Designing a nanobody against the chaperone Hsp20

The starting design is a nanobody that lies along exposed strands of the molecular chaperone Hsp20. All structures and binding changes here are computed, and none has been checked by measurement.

Target: MIRELGRSLGNTVMETVGRAASRVQERRPLPVDLLESEDAFLAVFDAPGATSSDVQVRFDDDAVEVRIDRFRDFYEGFEMLVPGRGLSLDGRVSLPEDAAVDPDEADATLRRNGTLEVRIPKDGDESEMHVEAESTDIEDIEESTETTEDTDAPEA

Starting nanobody: QVQLVESGGGLVQAGGSLKVSCAASGRINSRWIIAWFRQAPGKEREFVSGILSGNLKFYADSVKGRFTISRDNTKNTVSLQMDSLKPEDTAVYYCAADGNSPWLSTGPEAYDYWGQGTQVTVSS

Modelled complex:
Amino acid sequence: MIRELGRSLGNTVMETVGRAASRVQERRPLPVDLLESEDAFLAVFDAPGATSSDVQVRFDDDAVEVRIDRFRDFYEGFEMLVPGRGLSLDGRVSLPEDAAVDPDEADATLRRNGTLEVRIPKDGDESEMHVEAESTDIEDIEESTETTEDTDAPEA
Amino acid sequence: QVQLVESGGGLVQAGGSLKVSCAASGRINSRWIIAWFRQAPGKEREFVSGILSGNLKFYADSVKGRFTISRDNTKNTVSLQMDSLKPEDTAVYYCAADGNSPWLSTGPEAYDYWGQGTQVTVSS
Repeated sequence: MIRELGRSLGNTVMETVGRAASRVQERRPLPVDLLESEDAFLAVFDAPGATSSDVQVRFDDDAVEVRIDRFRDFYEGFEMLVPGRGLSLDGRVSLPEDAAVDPDEADATLRRNGTLEVRIPKDGDESEMHVEAESTDIEDIEESTETTEDTDAPEA
Repeated sequence: QVQLVESGGGLVQAGGSLKVSCAASGRINSRWIIAWFRQAPGKEREFVSGILSGNLKFYADSVKGRFTISRDNTKNTVSLQMDSLKPEDTAVYYCAADGNSPWLSTGPEAYDYWGQGTQVTVSS
């Protein structure tokens, strides 16, 4: 009787500590790297357990958002003592404020290694850059191009 | 009320291509999320690809680089171009739609409307 009461209290404490730890994980945003190439931005989120979980993604001109709703598997013959893993996880990354992007061509992929990759192409530059690169070897136009950085106007 | 009708399934040899299409009727617009799921015999329905309002596209890792999703808002059609097909791609392909959320989900429970499915069979 006293041993069983003490064990029951001990299990309750462990469970309470586990739930507190899981809530801490759920409050912290998923880690994300934001990368940039000549033609695109790439957001790489940690997406732990996402291969067996409900993944949700949205994008607007300002940011990429990710939600993961995962669940615990059943392990026959085992009893949960510490439910310490968070089940509802979120991530967000904002693009640079001067970014000109083409959201119509964005794509996302959940990778087998547990990362979610979101690629967001840059807006309208690829054809003009190729043409501009070919035309620049025609002649050295000395320093008439020093005003080249005033074109970060947002699209309407 | 929304109705979804898939078309374009069939039999194809491994390495071949197919395009499946989903025609939507009713009150649907570019803000609706359309997703493709597939179900092989004896398996659970699994996410293949989806397209969010504003054209963000999501692909399962197993199909990335081989499948391409696209939307034609003038015809209310979402298509899945399937290239480099493998026998493992053999399944019934279902179109699903959701108009109530800004989130594209890989979970089938997030979708209120479903088509009847179209069979894709990839022979070796």

Numbering is sequential along each chain. The binder's CDR2 pairs backbone to backbone with target A106 and A108, while CDR3 pairs with target V55 and V57. Each mutant is compared with the parent, the best design up to that point. Residues are the binder's unless marked as the target's.

1. Problem: What do F58→H in CDR2 and E109→H in CDR3 do?

Solution: Predicted binding is sharply reduced, with no reliable placement. F58 rests among target V55, V57, L110 and L116, which may disfavor polar histidine. Removing E109's like charge near target D54 does not rescue the pair.

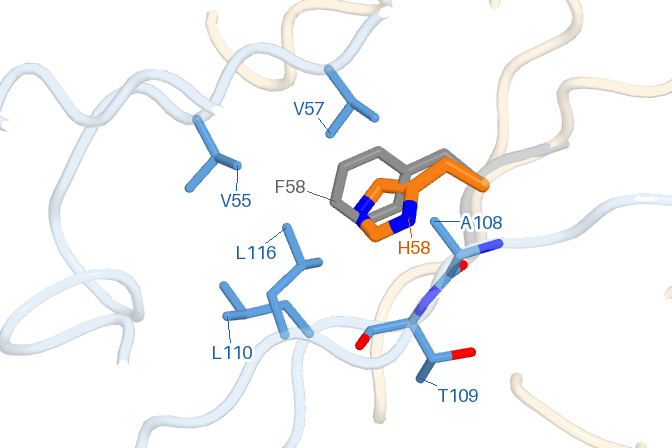
F58→H near target V55, V57, L110 and L116, with the old side chain gray, the new orange and target residues blue. In every panel, a dashed line is a polar contact in that particular model; a bond that most other predictions lack is treated as absent in the text.

2. Problem: How do K57→Y and W103→Q fare?

Solution: They are predicted to destabilize the complex greatly, leaving its geometry uncertain. K57 lies beside acidic target D107, and W103 spreads across target Q56–R58 and E65–R67. Losing either the charge or the broad ring could be responsible.

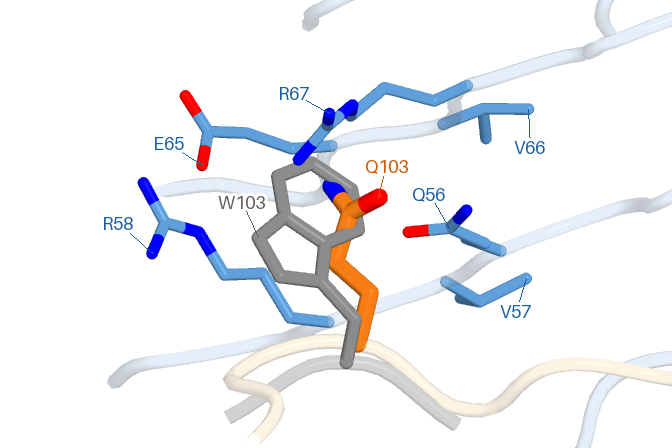
W103→Q with target Q56–R58 and E65–R67.

3. Problem: What follows from K57→R and F58→L?

Solution: Predicted affinity rises, and this becomes the parent. Arginine forms salt bridges with target E105 and D107, although K64 loses its bridge to the latter. Leucine keeps only target A108 and T109 from phenylalanine's contacts. The new charge pairing may help, but neither edit is isolated.

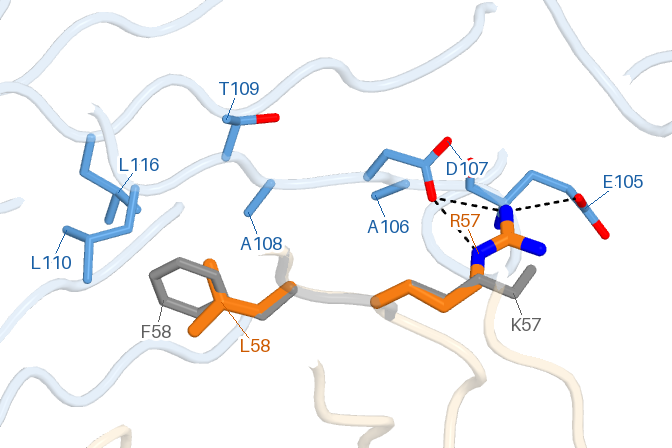
F58→L and K57→R with target E105–L110.

4. Problem: What about L52→M, L58→A, L104→I and G107→D?

Solution: The modelled interaction gets much weaker, and no dependable pose emerges. Alanine may leave a gap by target A108 and T109, and aspartate may repel target D54. The other edits alter side chains touching target R58 and V57.

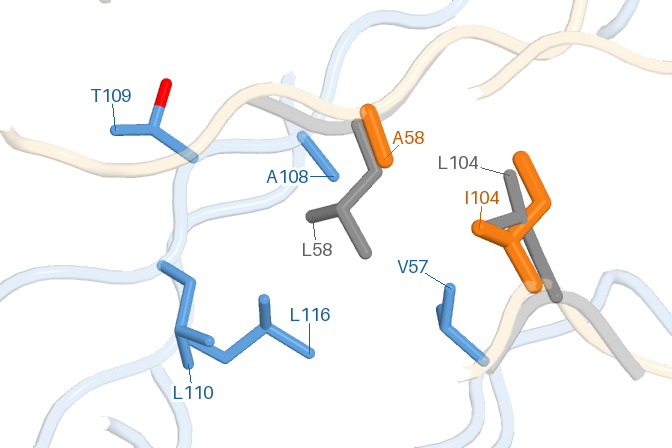
L58→A and L104→I with target V57 and A108–L110.

5. Problem: How does the parent respond to L52→W, R57→Y, L104→F and T106→V?

Solution: Predicted affinity falls steeply, without a trustworthy structure. Tyrosine cannot keep R57's salt bridges, valine lacks T106's hydrogen-bonding hydroxyl, and the larger rings may crowd target V57 and R58. No single cause can be assigned.

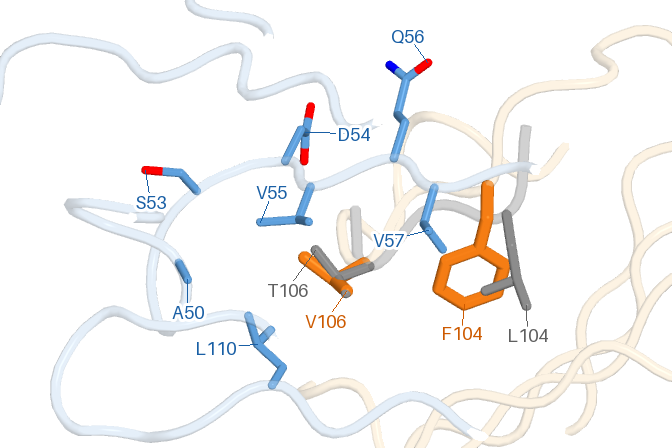
T106→V and L104→F with target S53–V57 and L110.

6. Problem: What does Y59→T do alone?

Solution: It is predicted to diminish binding. The pose shifts, and position 59 keeps its backbone pairing with target A108 but loses that with target L110, as does D61. Tyrosine may help hold the strands aligned.

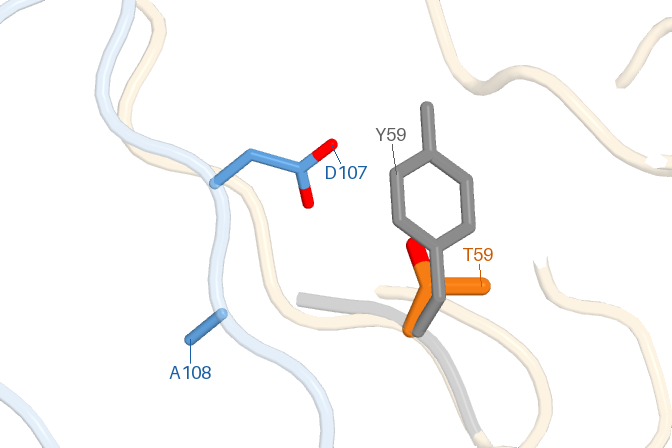
Y59→T with target D107 and A108.

7. Problem: What comes of N55→G in CDR2?

Solution: Predicted binding is improved, and the edit is kept. Asparagine leans against target D104, whereas glycine only grazes target D104 and A106. The contacts do not explain the gain.

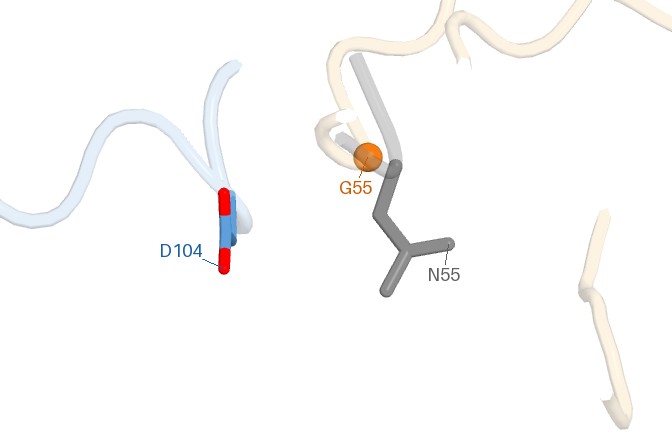
N55→G beside target D104.

8. Problem: How do L52→Y and L56→T affect the complex?

Solution: They are predicted to destabilize it severely, and its arrangement is unclear. The leucines touch target R58 and A106, respectively. Tyrosine may be too bulky, or threonine too short and polar.

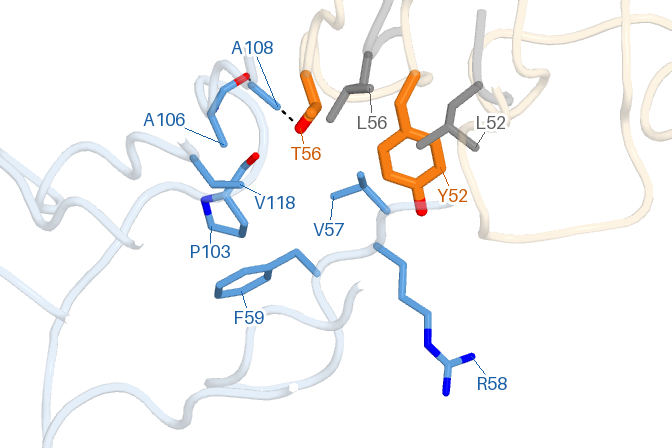
L56→T and L52→Y with target V57–F59, A106 and A108.

9. Problem: What happens with G54→D, L56→I, S105→K and T106→N?

Solution: Predicted binding is greatly reduced, with no convincing placement. Aspartate puts a negative charge near target D104, and isoleucine reshapes the contact with target A106. The CDR3 edits remove hydroxyls that bond to target D54 and the neighboring backbone. Any could contribute.

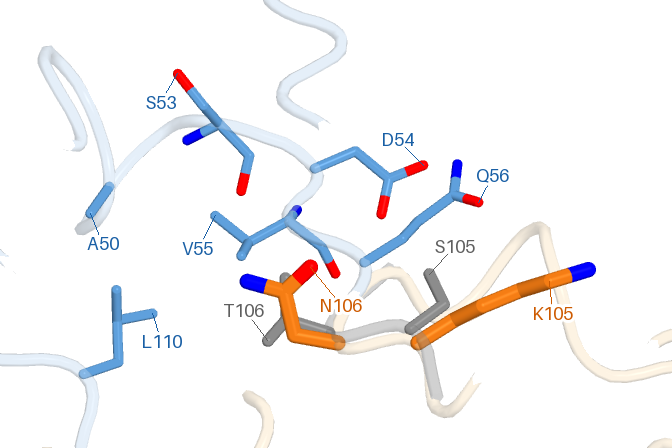
T106→N and S105→K with target S53–Q56.

10. Problem: What is the effect of W103→F alone?

Solution: The modelled interaction gets weaker. Phenylalanine covers most of tryptophan's patch but no longer reaches target V66, which may account for the decline in this parent.

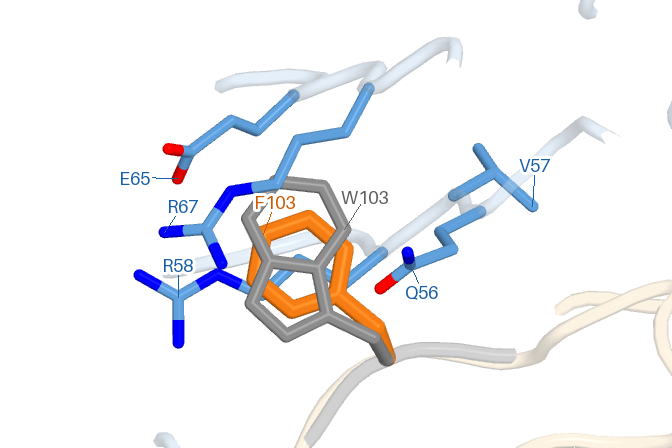
W103→F with target Q56–R58, E65 and R67.

11. Problem: Where do P102→Y and T106→G lead?

Solution: Predicted affinity falls. Tyrosine only brushes target R58, where proline sits snugly. Glycine retains the backbone pairing with target V55 but loses threonine's side-chain hydrogen bonds, and R57 loses its bridge to target D107.

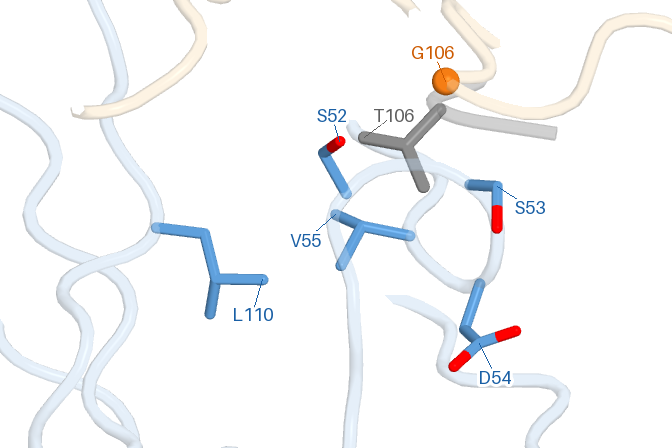
T106→G with target S52–V55 and L110.

12. Problem: What results from L52→G and T106→V?

Solution: The pair is predicted to boost binding and is carried forward. Valine trades threonine's hydrogen bonds for close contact with target D54, V55 and L110, keeping the backbone pairing. Glycine gives up target R58, while L56 now reaches target V57, R58 and D107. Better nonpolar packing plausibly outweighs the losses, which include R57's bridge to target D107.

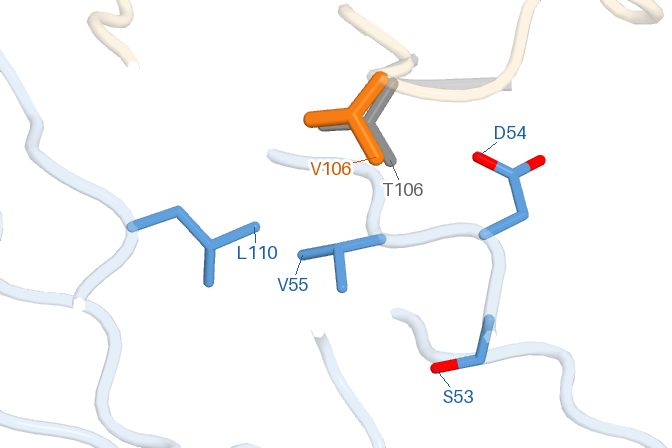
T106→V with target S53–V55 and L110.

13. Problem: How do G55→S, L58→H, S105→V and G107→V perform?

Solution: The modelled interaction becomes far weaker, with no settled pose. Histidine again brings polarity near target A108. V105 cannot keep serine's hydrogen bond to target D54, and V107 may crowd that same residue.

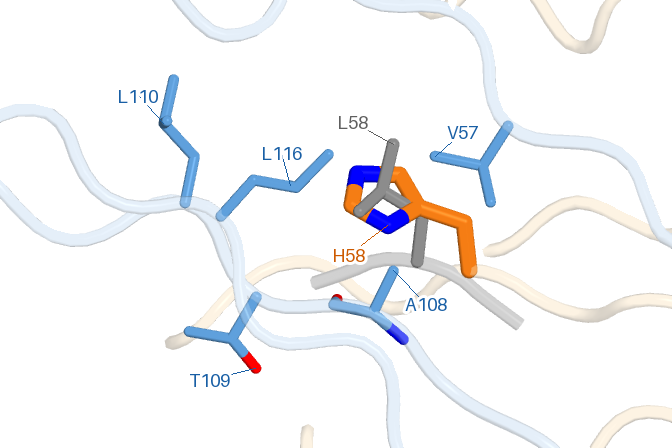
L58→H with target V57, A108–L110 and L116.

14. Problem: What about L58→I, Y59→Q, P102→G and W103→F?

Solution: They are predicted to diminish binding greatly. Isoleucine exchanges target T109 for target V57, phenylalanine loses target V66, and glutamine adds a hydrogen bond to target D107. R57 and D61 lose hydrogen bonds, and glycine may loosen CDR3, though the contacts only partly explain so large a drop.

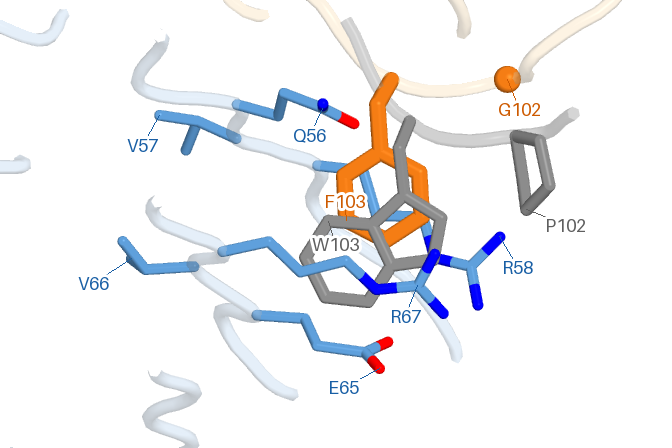
W103→F and P102→G with target Q56–R58 and E65–R67.

15. Problem: What do G54→S, G55→N, W103→F and L104→I do together?

Solution: They are predicted to stabilize the complex, and all are kept. Serine adds a hydrogen bond to the target F59 backbone, asparagine again meets target D104, and isoleucine preserves the pairing with target V57. Phenylalanine still misses target V66. Since W103→F is unfavorable alone and G55→N undoes an earlier gain, the benefit probably depends on the combination.

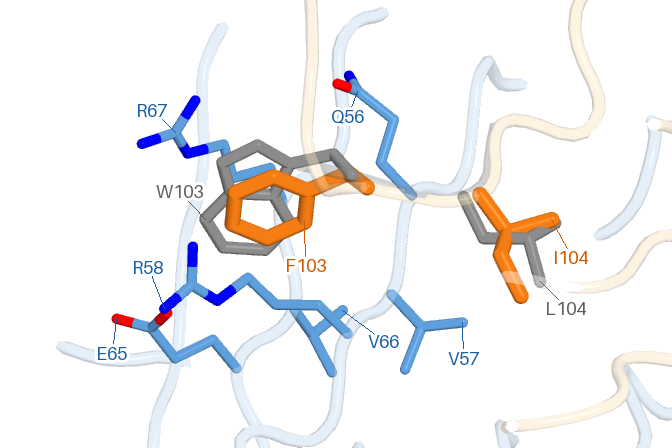
W103→F and L104→I with target Q56–R58 and E65–R67.

That mutant is the best overall, with predicted binding far above the start and a confidently modelled interface.

Final nanobody: QVQLVESGGGLVQAGGSLKVSCAASGRINSRWIIAWFRQAPGKEREFVSGIGSSNLRLYADSVKGRFTISRDNTKNTVSLQMDSLKPEDTAVYYCAADGNSPFISVGPEAYDYWGQGTQVTVSS

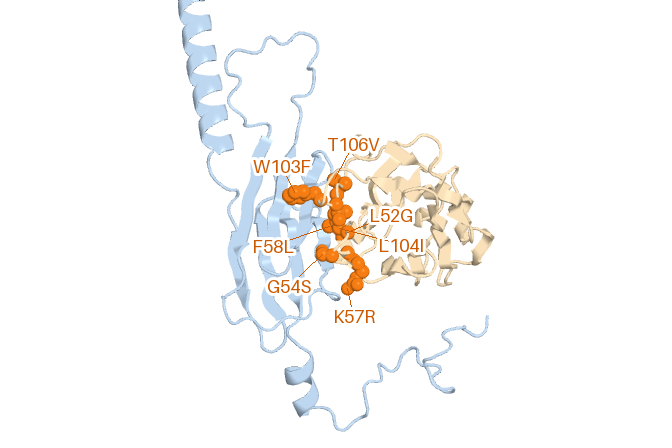
The final complex, with the target pale blue, the binder pale orange and side chains that differ from the start as orange spheres.

The predictions favor a binder that pairs with both target strand edges: R57 and Y59 along target A106–L110, and I104 and V106 along target V57 and V55. They favor arginine at 57 beside acidic target E105, leucines at 56 and 58, and an aromatic ring at 103 over target Q56–R58. Valine at 106, accompanied by glycine at 52, suits target V55 and L110. Small S54, S105 and G107 supply hydrogen bonds, while framework D61 and K64 pair with target R111 and D107.

The predictions disfavor threonine at 59. Tyrosine at 57, histidine at 58, bulky rings at 52 and added negative charge near target D54 or D104 also look risky, though these appear only alongside other edits.